The starting design was a 70-residue minibinder modelled with its second and third helices lying along a long helix of zinc finger protein 853-like from Procambarus clarkii, possibly a single domain of that protein. All structures and binding outcomes described here were computed rather than measured.

Target sequence: MEEQVAVLVEQPNFGEIKDLKKSGLLYMAKKLNLTVSRRMLKGQLVRVIVTHLVEEEKLDEEWLEELEEESSDQLAILKLEIESKLEMAKLEAAKQRLEMQNHQKQLELEIQQQMLEAQNQQKQLEIEAQNQQKQVELEAQSRRIEAQL

Starting binder sequence: QNEEFEESFFEFDYYDIQIFIQFLQVLLEIYKEAKKVIENSFGDEEALEAFREQLREALEEFIEDFREAQ

Computed backbone of the complex, before any changes:
């Protein structure tokens, strides 16, 4: 890594600088006596280094323009990807909630059916009780008629 | 003093909580992915903060939609 950076300081190459890891970028900035911090992101470090090298006429200004355009394109793509993933997550959550609501509705209908069945059983028992009472009355009336004989 | 609030809180459906937790896990995965891309390629702290705020807004919208569907 130190040897690679040493070569880049003497013979700058935009592609190789851009592909350095953060530690390499920090080391290169130190070798160029640039004011940087460990809190800076890789993009910030690359921009500082490339800007300095362009000011020193060791890199063509065209590469700084390329860096800005690539950064803008990558951020736009990332934004679209995030929006798509968020929308898919919202749709999945809505789907799961609808499935749960449908399950709850099915349970409610089953309970309603059980209640109707219980009501029908109660009606049947009432009809049977009425029929038994009518049978007792008919039997009592029949015995009364037989006794008159 | 807030019996209506306490009753609503205890009536929170277990399945609603699970759906909410799953959404939070997706947000965390999206944040980790976005942070990695921004840190490695082209972002600065302003870009990272913008995406963090985007995820915060998505969570607030999800919570609002979640309450309205109850």
């Amino acid at each position: 890594m130190e040897e690679q950076v040493a070569v880049l300081v003497e013979q700058p190459n935009f592609g190789e600088i851009k592909d350095l890891k953060k530690s390499g970028l920090l080391y290169m900035a130190k070798k160029l006596n640039l004011t940087v911090s460990r809190r800076m992101l890789k993009g910030q470090l690359v921009r500082v280094i490339v800007t300095h090298l362009v000011e020193e006429e060791k890199l063509d200004e065209e590469w700084l323009e390329e860096l800005e355009e690539e950064s803008s394109d990558q951020l736009a793509i990332l934004k679209l990807e995030i929006e798509s993933k968020l929308e898919m997550a919202k749709l999945e959550a809505a789907k799961q909630r609808l499935e749960m609501q449908n399950h709850q509705k099915q349970l409610e209908l089953e309970i309603q059916q059980q209640m109707l069945e219980a009501q029908n059983q109660q009606k049947q028992l009432e009809i049977e009780a009425q029929n038994q009472q009518k049978q007792v009355e008919l039997e009592a009336q029949s015995r009364r008629i037989e006794a008159q004989l | 003093q807030n019996e209506e609030f306490e009753e609503s809180f205890f009536e929170f459906d277990y399945y609603d909580i699970q759906i909410f937790i799953q959404f939070l896990q997706v947000l965390l995965e999206i944040y980790k992915e976005a942070k990695k891309v921004i840190e490695n390629s082209f972002g600065d702290e302003e870009a990272l903060e913008a995406f963090r705020e985007q995820l915060r807004e998505a969570l607030e919208e999800f919570i609002e939609d979640f309450r309205e569907a109850q």

Binder Ile19, Phe23, Val26 and Ile30 followed the target helix from Arg97 back to Ile82, while binder Phe51, Leu55 and Phe62 ran alongside. Binder Asp16, Glu33 and Glu61 formed salt bridges with target Arg97, Lys85 and Lys90, respectively. The loop joining the two binder helices lay near target Gln44 and Ser71. Every change below was made in the binder, and each variant was compared with the reference, meaning the best design up to that point.

Our calculations indicated that p.Phe23Asn with p.Glu39Asn strongly disfavored complex formation. Binder Phe23 had rested against target Ala89 and Lys90, whereas Glu39 had only grazed target Leu41 and Lys42. The variant could not be placed reliably. Replacing an aromatic ring with a small polar amide was the likelier cause, although the two changes were not separated.

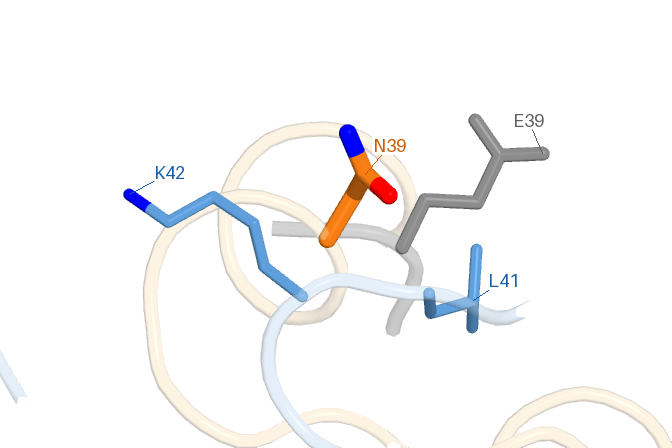
Close-up of p.Glu39Asn near target Leu41 and Lys42, with the old side chain in gray, the new one in orange and target residues in blue. The close-ups each come from a single predicted structure, whose polar contacts are dashed; the description keeps to bonds found in a majority of the models.

The change p.Glu45Gln was likely a wash for predicted binding. Binder Glu45, in the third helix, had brushed target Arg39, Leu41 and Gln44, and the glutamine made no lasting contact. Its charge apparently mattered little in this pose, and the starting design remained the reference.

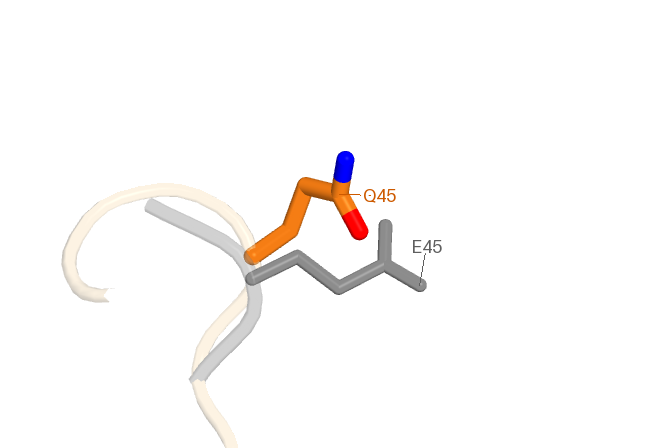
Close-up of p.Glu45Gln, with the old binder laid onto the new pose and no target residue near enough to be drawn.

For p.Ile30Gly, p.Asn40Ser and p.Asp44Glu together, the computed effect on binding was highly unfavorable, and no dependable complex emerged. Binder Ile30 had sat among target Ile82, Lys85 and Leu86, Asn40 had skimmed target Lys42, and Asp44 had met target Gln44. Glycine removes a hydrophobic side chain and tends to destabilize helices, making it a plausible but unproven culprit.

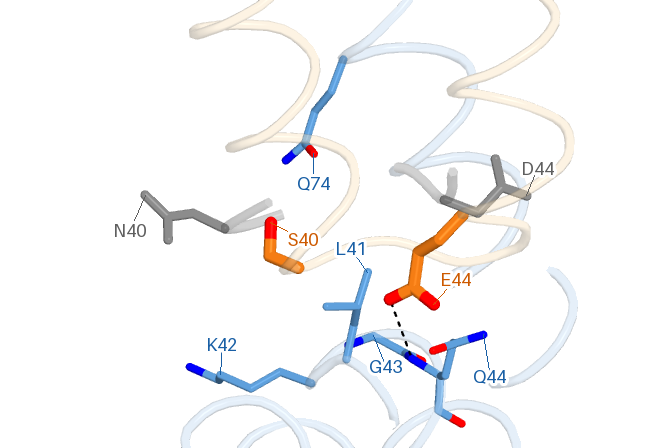
Close-up of p.Asp44Glu and p.Asn40Ser with target Leu41, Lys42, Gly43, Gln44 and Gln74.

Put simply, p.Gly43Leu was predicted to make the binder stick more tightly. The loop glycine had scarcely reached the target, but leucine settled against target Ser71, Gln74 and Leu75. Binder Phe42 also gained a backbone hydrogen bond to target Gln74, while binder Ala47 lost contact with target Leu75. The larger nonpolar side chain probably covered this surface more fully. This variant became the reference.

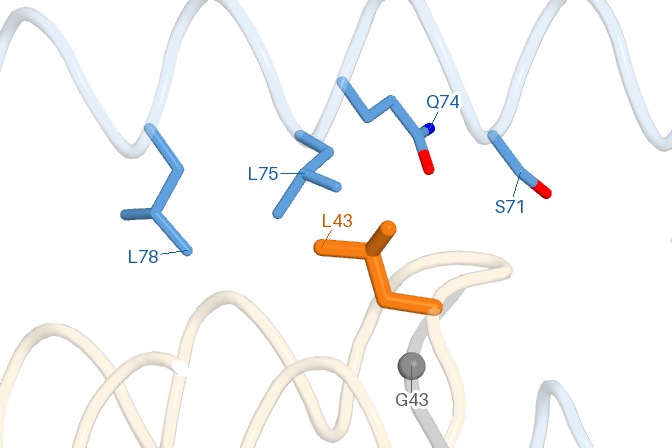
Close-up of p.Gly43Leu with target Ser71, Gln74, Leu75 and Leu78.

The pair p.Phe62Tyr and p.Gln70Asn left predicted affinity essentially unchanged. Tyrosine kept the phenylalanine's contact with target Ala93 and also reached target Arg97, while the shortened terminal residue lost its faint touch on that arginine. Elsewhere, binder Phe12 met target Gln104, but the bridge from binder Asp16 to target Arg97 disappeared. Gains and losses may have cancelled, and neither change was kept.

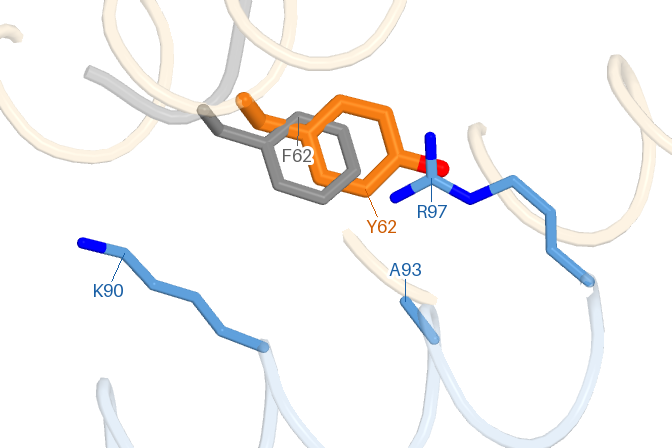
Close-up of p.Phe62Tyr with target Lys90, Ala93 and Arg97.

According to the prediction, the variant combining p.Tyr15Arg, p.Asp44Thr and p.Asp65Tyr bound better than the reference. Arginine lay against target Met100, as tyrosine had. Threonine stayed beside target Gln44 and Arg47, giving up the aspartate's salt bridge to the latter. Binder Tyr65 lightly touched target Ala94 and Arg97, where aspartate had made no regular contact. These modest differences did not clearly explain the gain or single out one change. All three were carried forward.

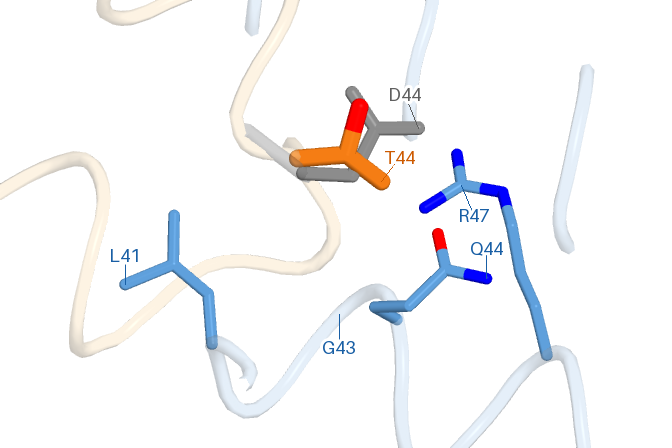
Close-up of p.Asp44Thr with target Leu41, Gly43, Gln44 and Arg47.

Calculations on p.Phe23Leu with p.Ala34Met indicated that complex formation was heavily disfavored, with no trustworthy binding arrangement. The first change removed the ring lying on target Ala89 and Lys90. The second enlarged a residue that had been only marginally in contact with target Leu78 and Ile82. Either lost coverage or crowding could have been responsible, so the reference stood.

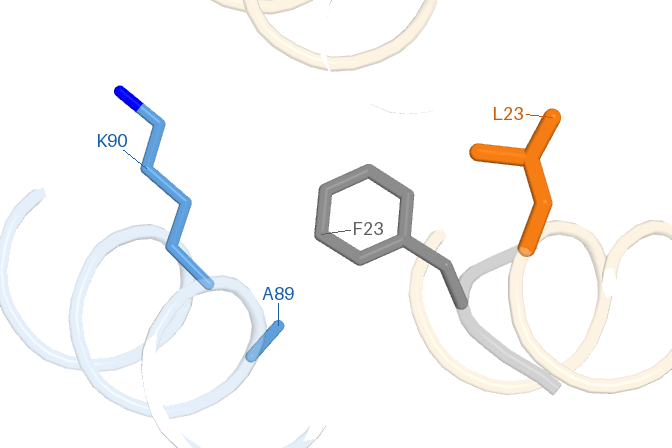
Close-up of p.Phe23Leu with target Ala89 and Lys90.

On its own, p.Phe23Leu was likely a setback for predicted binding. Leucine failed to hold the contacts with target Ala89 and Lys90, and the binder shifted. Binder Ile19 left target Ala93 and Arg97, and binder Ile30 left target Lys85. New interactions, including a salt bridge from binder Glu29 to that lysine, did not compensate. Hydrophobicity alone thus seemed insufficient: target alanine is small, and a broad ring may be needed to fill the space above it.

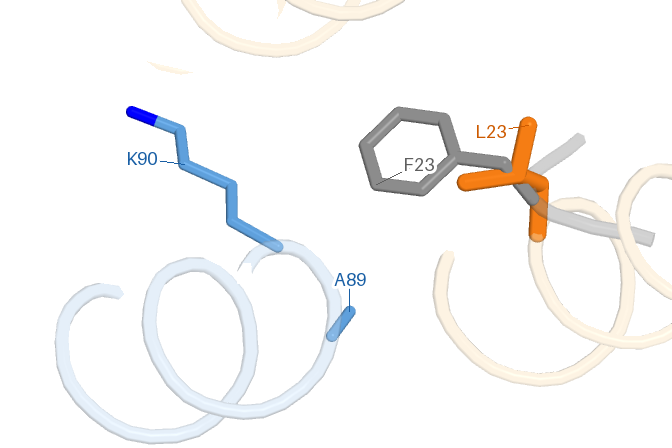
Close-up of p.Phe23Leu with target Ala89 and Lys90.

For p.Ala34Met with p.Phe42Asn, the modelled effect on binding was very unfavorable. Methionine made firmer contact with target Leu78 and Ile82 than alanine had. Binder Phe42, however, had nestled among target Lys18, Val46, Leu67 and Glu70, with backbone hydrogen bonds to target Arg47 and Gln74. Asparagine retained only Leu67 and made a backbone hydrogen bond to target Ser71 instead. Emptying this partly hydrophobic pocket probably drove the decline, though the loop change was not isolated.

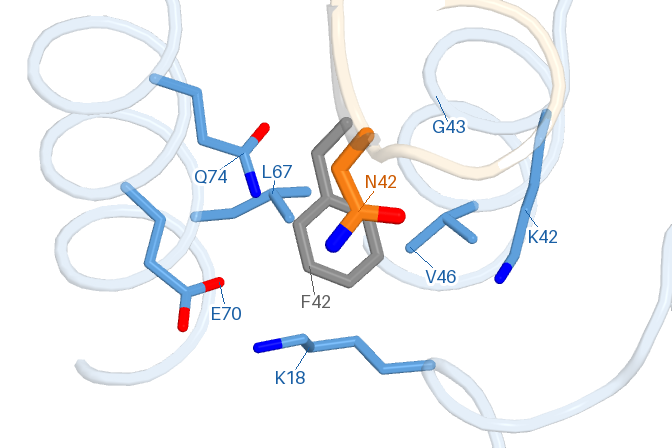
Close-up of p.Phe42Asn with target Lys18, Val46, Leu67, Glu70 and Gln74 among the surrounding residues.

In plain terms, p.Phe51Leu with p.Phe62Gln was expected to tighten binding. Leucine touched target Ile82 more lightly than phenylalanine had, and glutamine lay against target Lys90 rather than Ala93. Binder Ala34 now pressed on target Ile82 and binder Leu48 on target Leu41, although binder Phe42 lost its interactions with target Arg47 and Glu70. Smaller side chains may have let the helices seat differently, but the contacts gave no clear explanation. Both changes entered the reference.

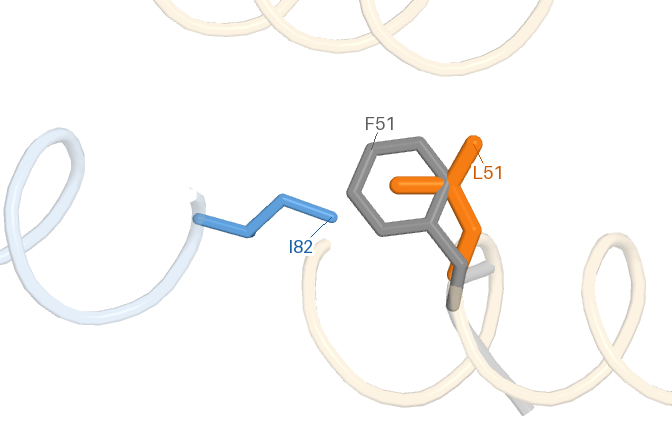
Close-up of p.Phe51Leu with target Ile82.

The combination of p.Ile19Gln, p.Phe42Lys and p.Gln54Tyr severely compromised predicted affinity, leaving the binder's position uncertain. Binder Ile19 had contacted target Ala93, Gln96, Arg97 and Met100, and Phe42 had occupied its pocket. Binder Gln54 had hydrogen-bonded to the backbone of target Lys79 while touching Ile82 and Leu86. Two hydrophobic anchors became polar, one bringing positive charge near target Lys18, and a bulky ring replaced the amide. Any of these could have contributed.

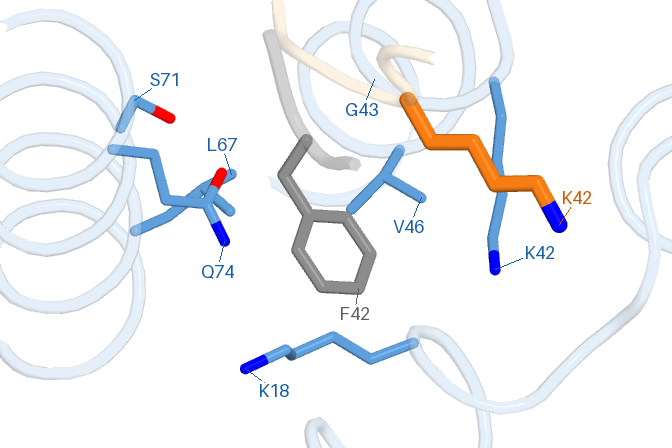
Close-up of p.Phe42Lys, laid onto the earlier design's pose, with target Lys18, Val46, Leu67 and Ser71 among its neighbors.

The variant carrying p.Ile30Glu, p.Glu45Tyr and p.Phe66Asp was predicted to bind far worse than the reference and yielded no credible complex. Glutamate at position 30 would face target Ile82 and Leu86, where burying a charge is probably costly despite nearby Lys85. In this reference, binder Glu45 had touched target Leu41 and hydrogen-bonded to its backbone, and binder Phe66 had lain along target Arg97. With all three sites altered, the loss could not be apportioned.

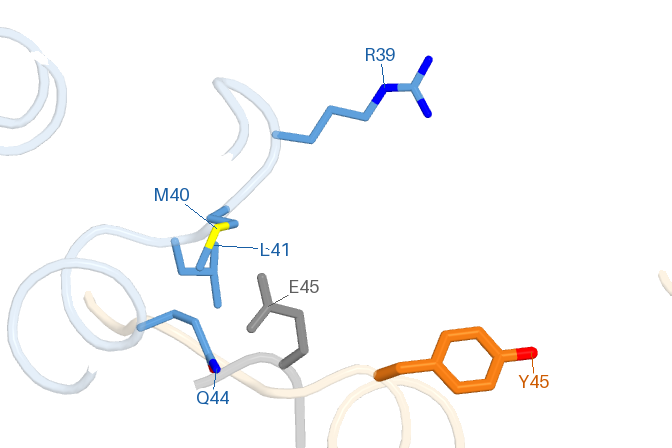
Close-up of p.Glu45Tyr, laid onto the earlier design's pose, with target Arg39, Met40, Leu41 and Gln44.

Our calculations indicated that p.Phe23Leu, now applied alone to the updated reference, sharply disfavored complex formation. Without the ring against target Ala89 and Lys90, the binder had no well-defined placement. The change had therefore been detrimental by itself in two backgrounds, supporting the inference that this site needed the size or flat shape of phenylalanine.

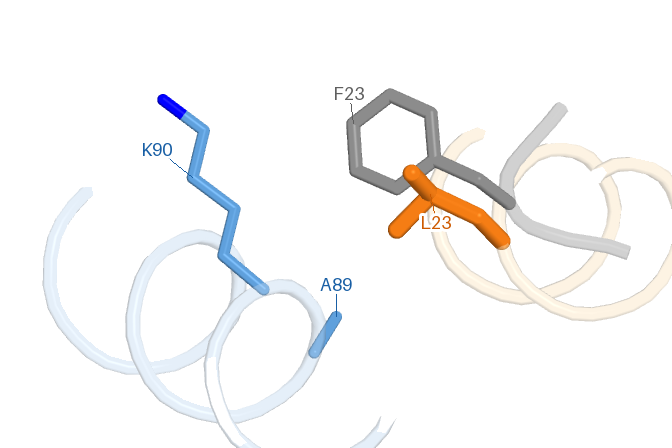
Close-up of p.Phe23Leu with target Ala89 and Lys90.

The change p.Val37Lys likely made no difference to modelled binding. Valine had made only glancing contact with target Leu78. Lysine formed a salt bridge with target Glu81 but also approached the positively charged target Lys85. Attraction and repulsion may have offset each other, and the change was not retained.

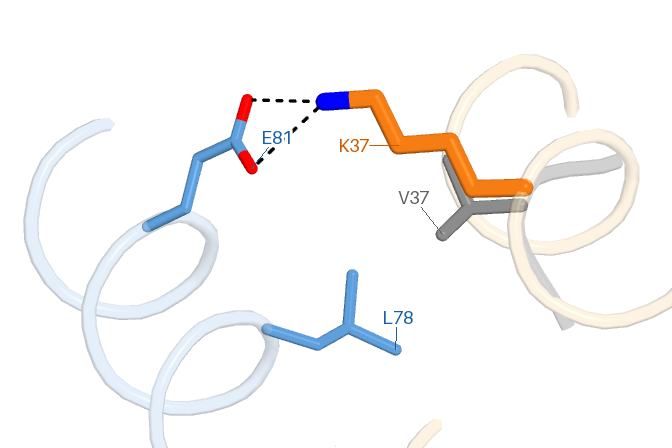
Close-up of p.Val37Lys with target Leu78 and Glu81.

With p.Ile30Glu, p.Glu45Gln and p.Glu61Gln combined, the predicted effect on binding was markedly unfavorable, and the complex was poorly defined. Charge again replaced the isoleucine facing target Ile82 and Leu86. The glutamines neutralized binder Glu45, beside target Leu41, and binder Glu61, the salt-bridge partner of target Lys90. Because p.Glu45Gln had been tolerated, albeit in an earlier pose, suspicion fell mainly on position 30, though losing the bridge may also have mattered.

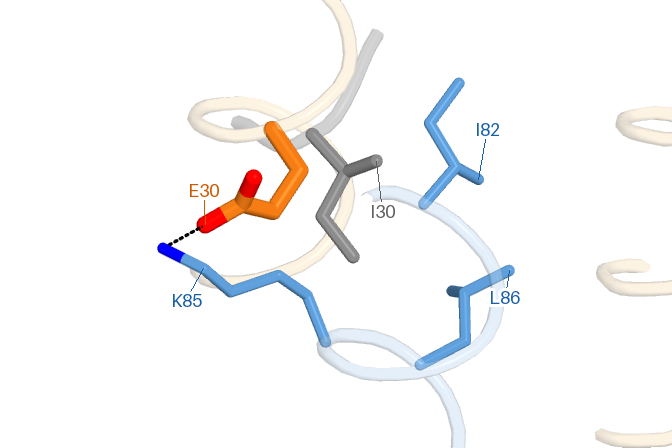
Close-up of p.Ile30Glu with target Ile82, Lys85 and Leu86.

Put simply, p.Ala34Met with p.Val37Lys was expected to leave the binder sticking about as before. Methionine touched target Ile82, as alanine had. Lysine lay along target Leu78 and again sat between the opposing charges of target Glu81 and Lys85. Binder Phe42 gained contacts, while binder Ile38, Leu43 and Leu48 lost some. Neither change was kept, but the tolerance of methionine here suggested that the phenylalanine replacements had driven its two earlier poor results.

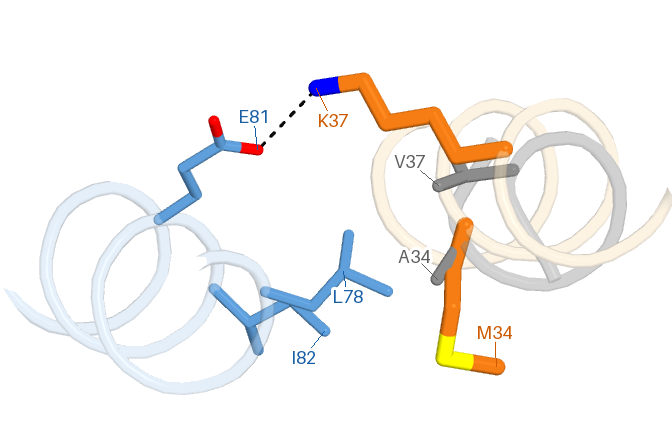
Close-up of p.Val37Lys and p.Ala34Met with target Leu78, Glu81 and Ile82.

Together, p.Thr44Ile, p.Glu45Ile and p.Leu48Ile greatly reduced computed affinity, and no reliable pose was obtained. Binder Thr44 had met target Gln44, while binder Glu45 and Leu48 had both contacted target Leu41. Isoleucine cannot reproduce the glutamate's side-chain hydrogen bonding, and clustered β-branched residues may have strained the start of the third helix. The individual contributions remained unknown.

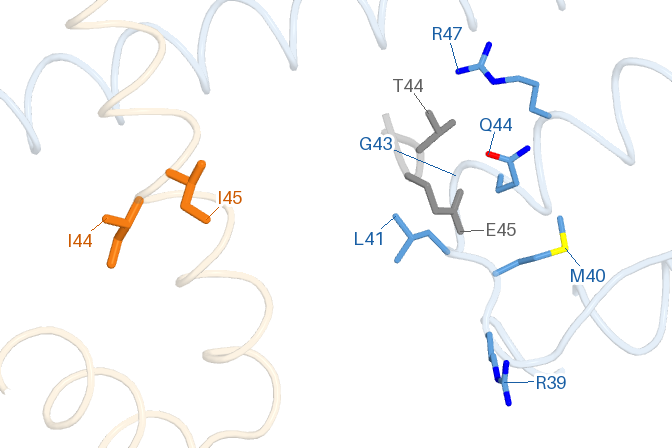
Close-up of p.Glu45Ile and p.Thr44Ile, laid onto the earlier design's pose, with target Arg39, Leu41, Gln44 and Arg47 among the nearby residues.

According to the prediction, the variant with p.Ala34Met and p.Gln62Phe bound worse than the reference. Methionine still touched target Ile82, while the restored phenylalanine left target Lys90 for Ala93. Binder Phe42 and Ala47 gained contacts, but binder Ile38, Leu43 and Leu55 lost those with target Leu78, Ser71 and Leu86, respectively. Since methionine had been tolerated alongside p.Val37Lys, the result suggested, without proving, that glutamine suited position 62 better. The reference was retained.

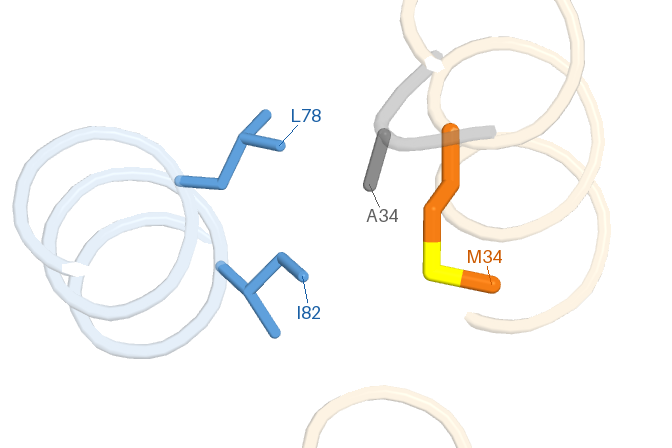
Close-up of p.Ala34Met with target Leu78 and Ile82.

The best design overall carried p.Tyr15Arg, p.Gly43Leu, p.Asp44Thr, p.Phe51Leu, p.Phe62Gln and p.Asp65Tyr. It was predicted to bind far better than the starting design, with a confidently modelled interface.

Final binder sequence: QNEEFEESFFEFDYRDIQIFIQFLQVLLEIYKEAKKVIENSFLTEEALEALREQLREALEEQIEYFREAQ

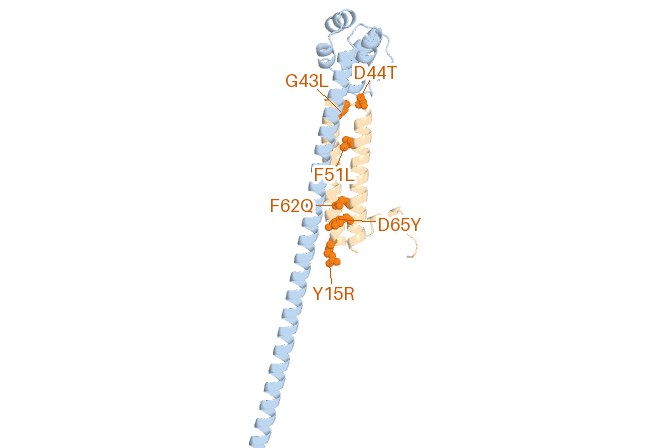
The whole final complex, with the target in pale blue, the binder in pale orange and side chains differing from the start as orange spheres.

Overall, the predictions favored a binder that covered the long target helix with well-fitted nonpolar side chains and anchored its loop beside it. The firmest evidence supported phenylalanine at binder position 23, over target Ala89 and Lys90, and leucine at position 43, against target Ser71, Gln74 and Leu75. Combined changes also pointed to keeping binder Ile30 against target Ile82 and Leu86, binder Phe42 among target Lys18, Val46 and Leu67 and, more tentatively, binder Ile19 near target Ala93. Around this core, binder Asp16, Glu33 and Glu61 paired with target Arg97, Lys85 and Lys90, and glutamine appeared preferable to phenylalanine at position 62. Extra bulk at position 34 and positive charge at position 37 brought no evident benefit. The predictions argued against shrinking Phe23, putting glycine or polar groups at the hydrophobic anchors, and clustering isoleucines at positions 44, 45 and 48.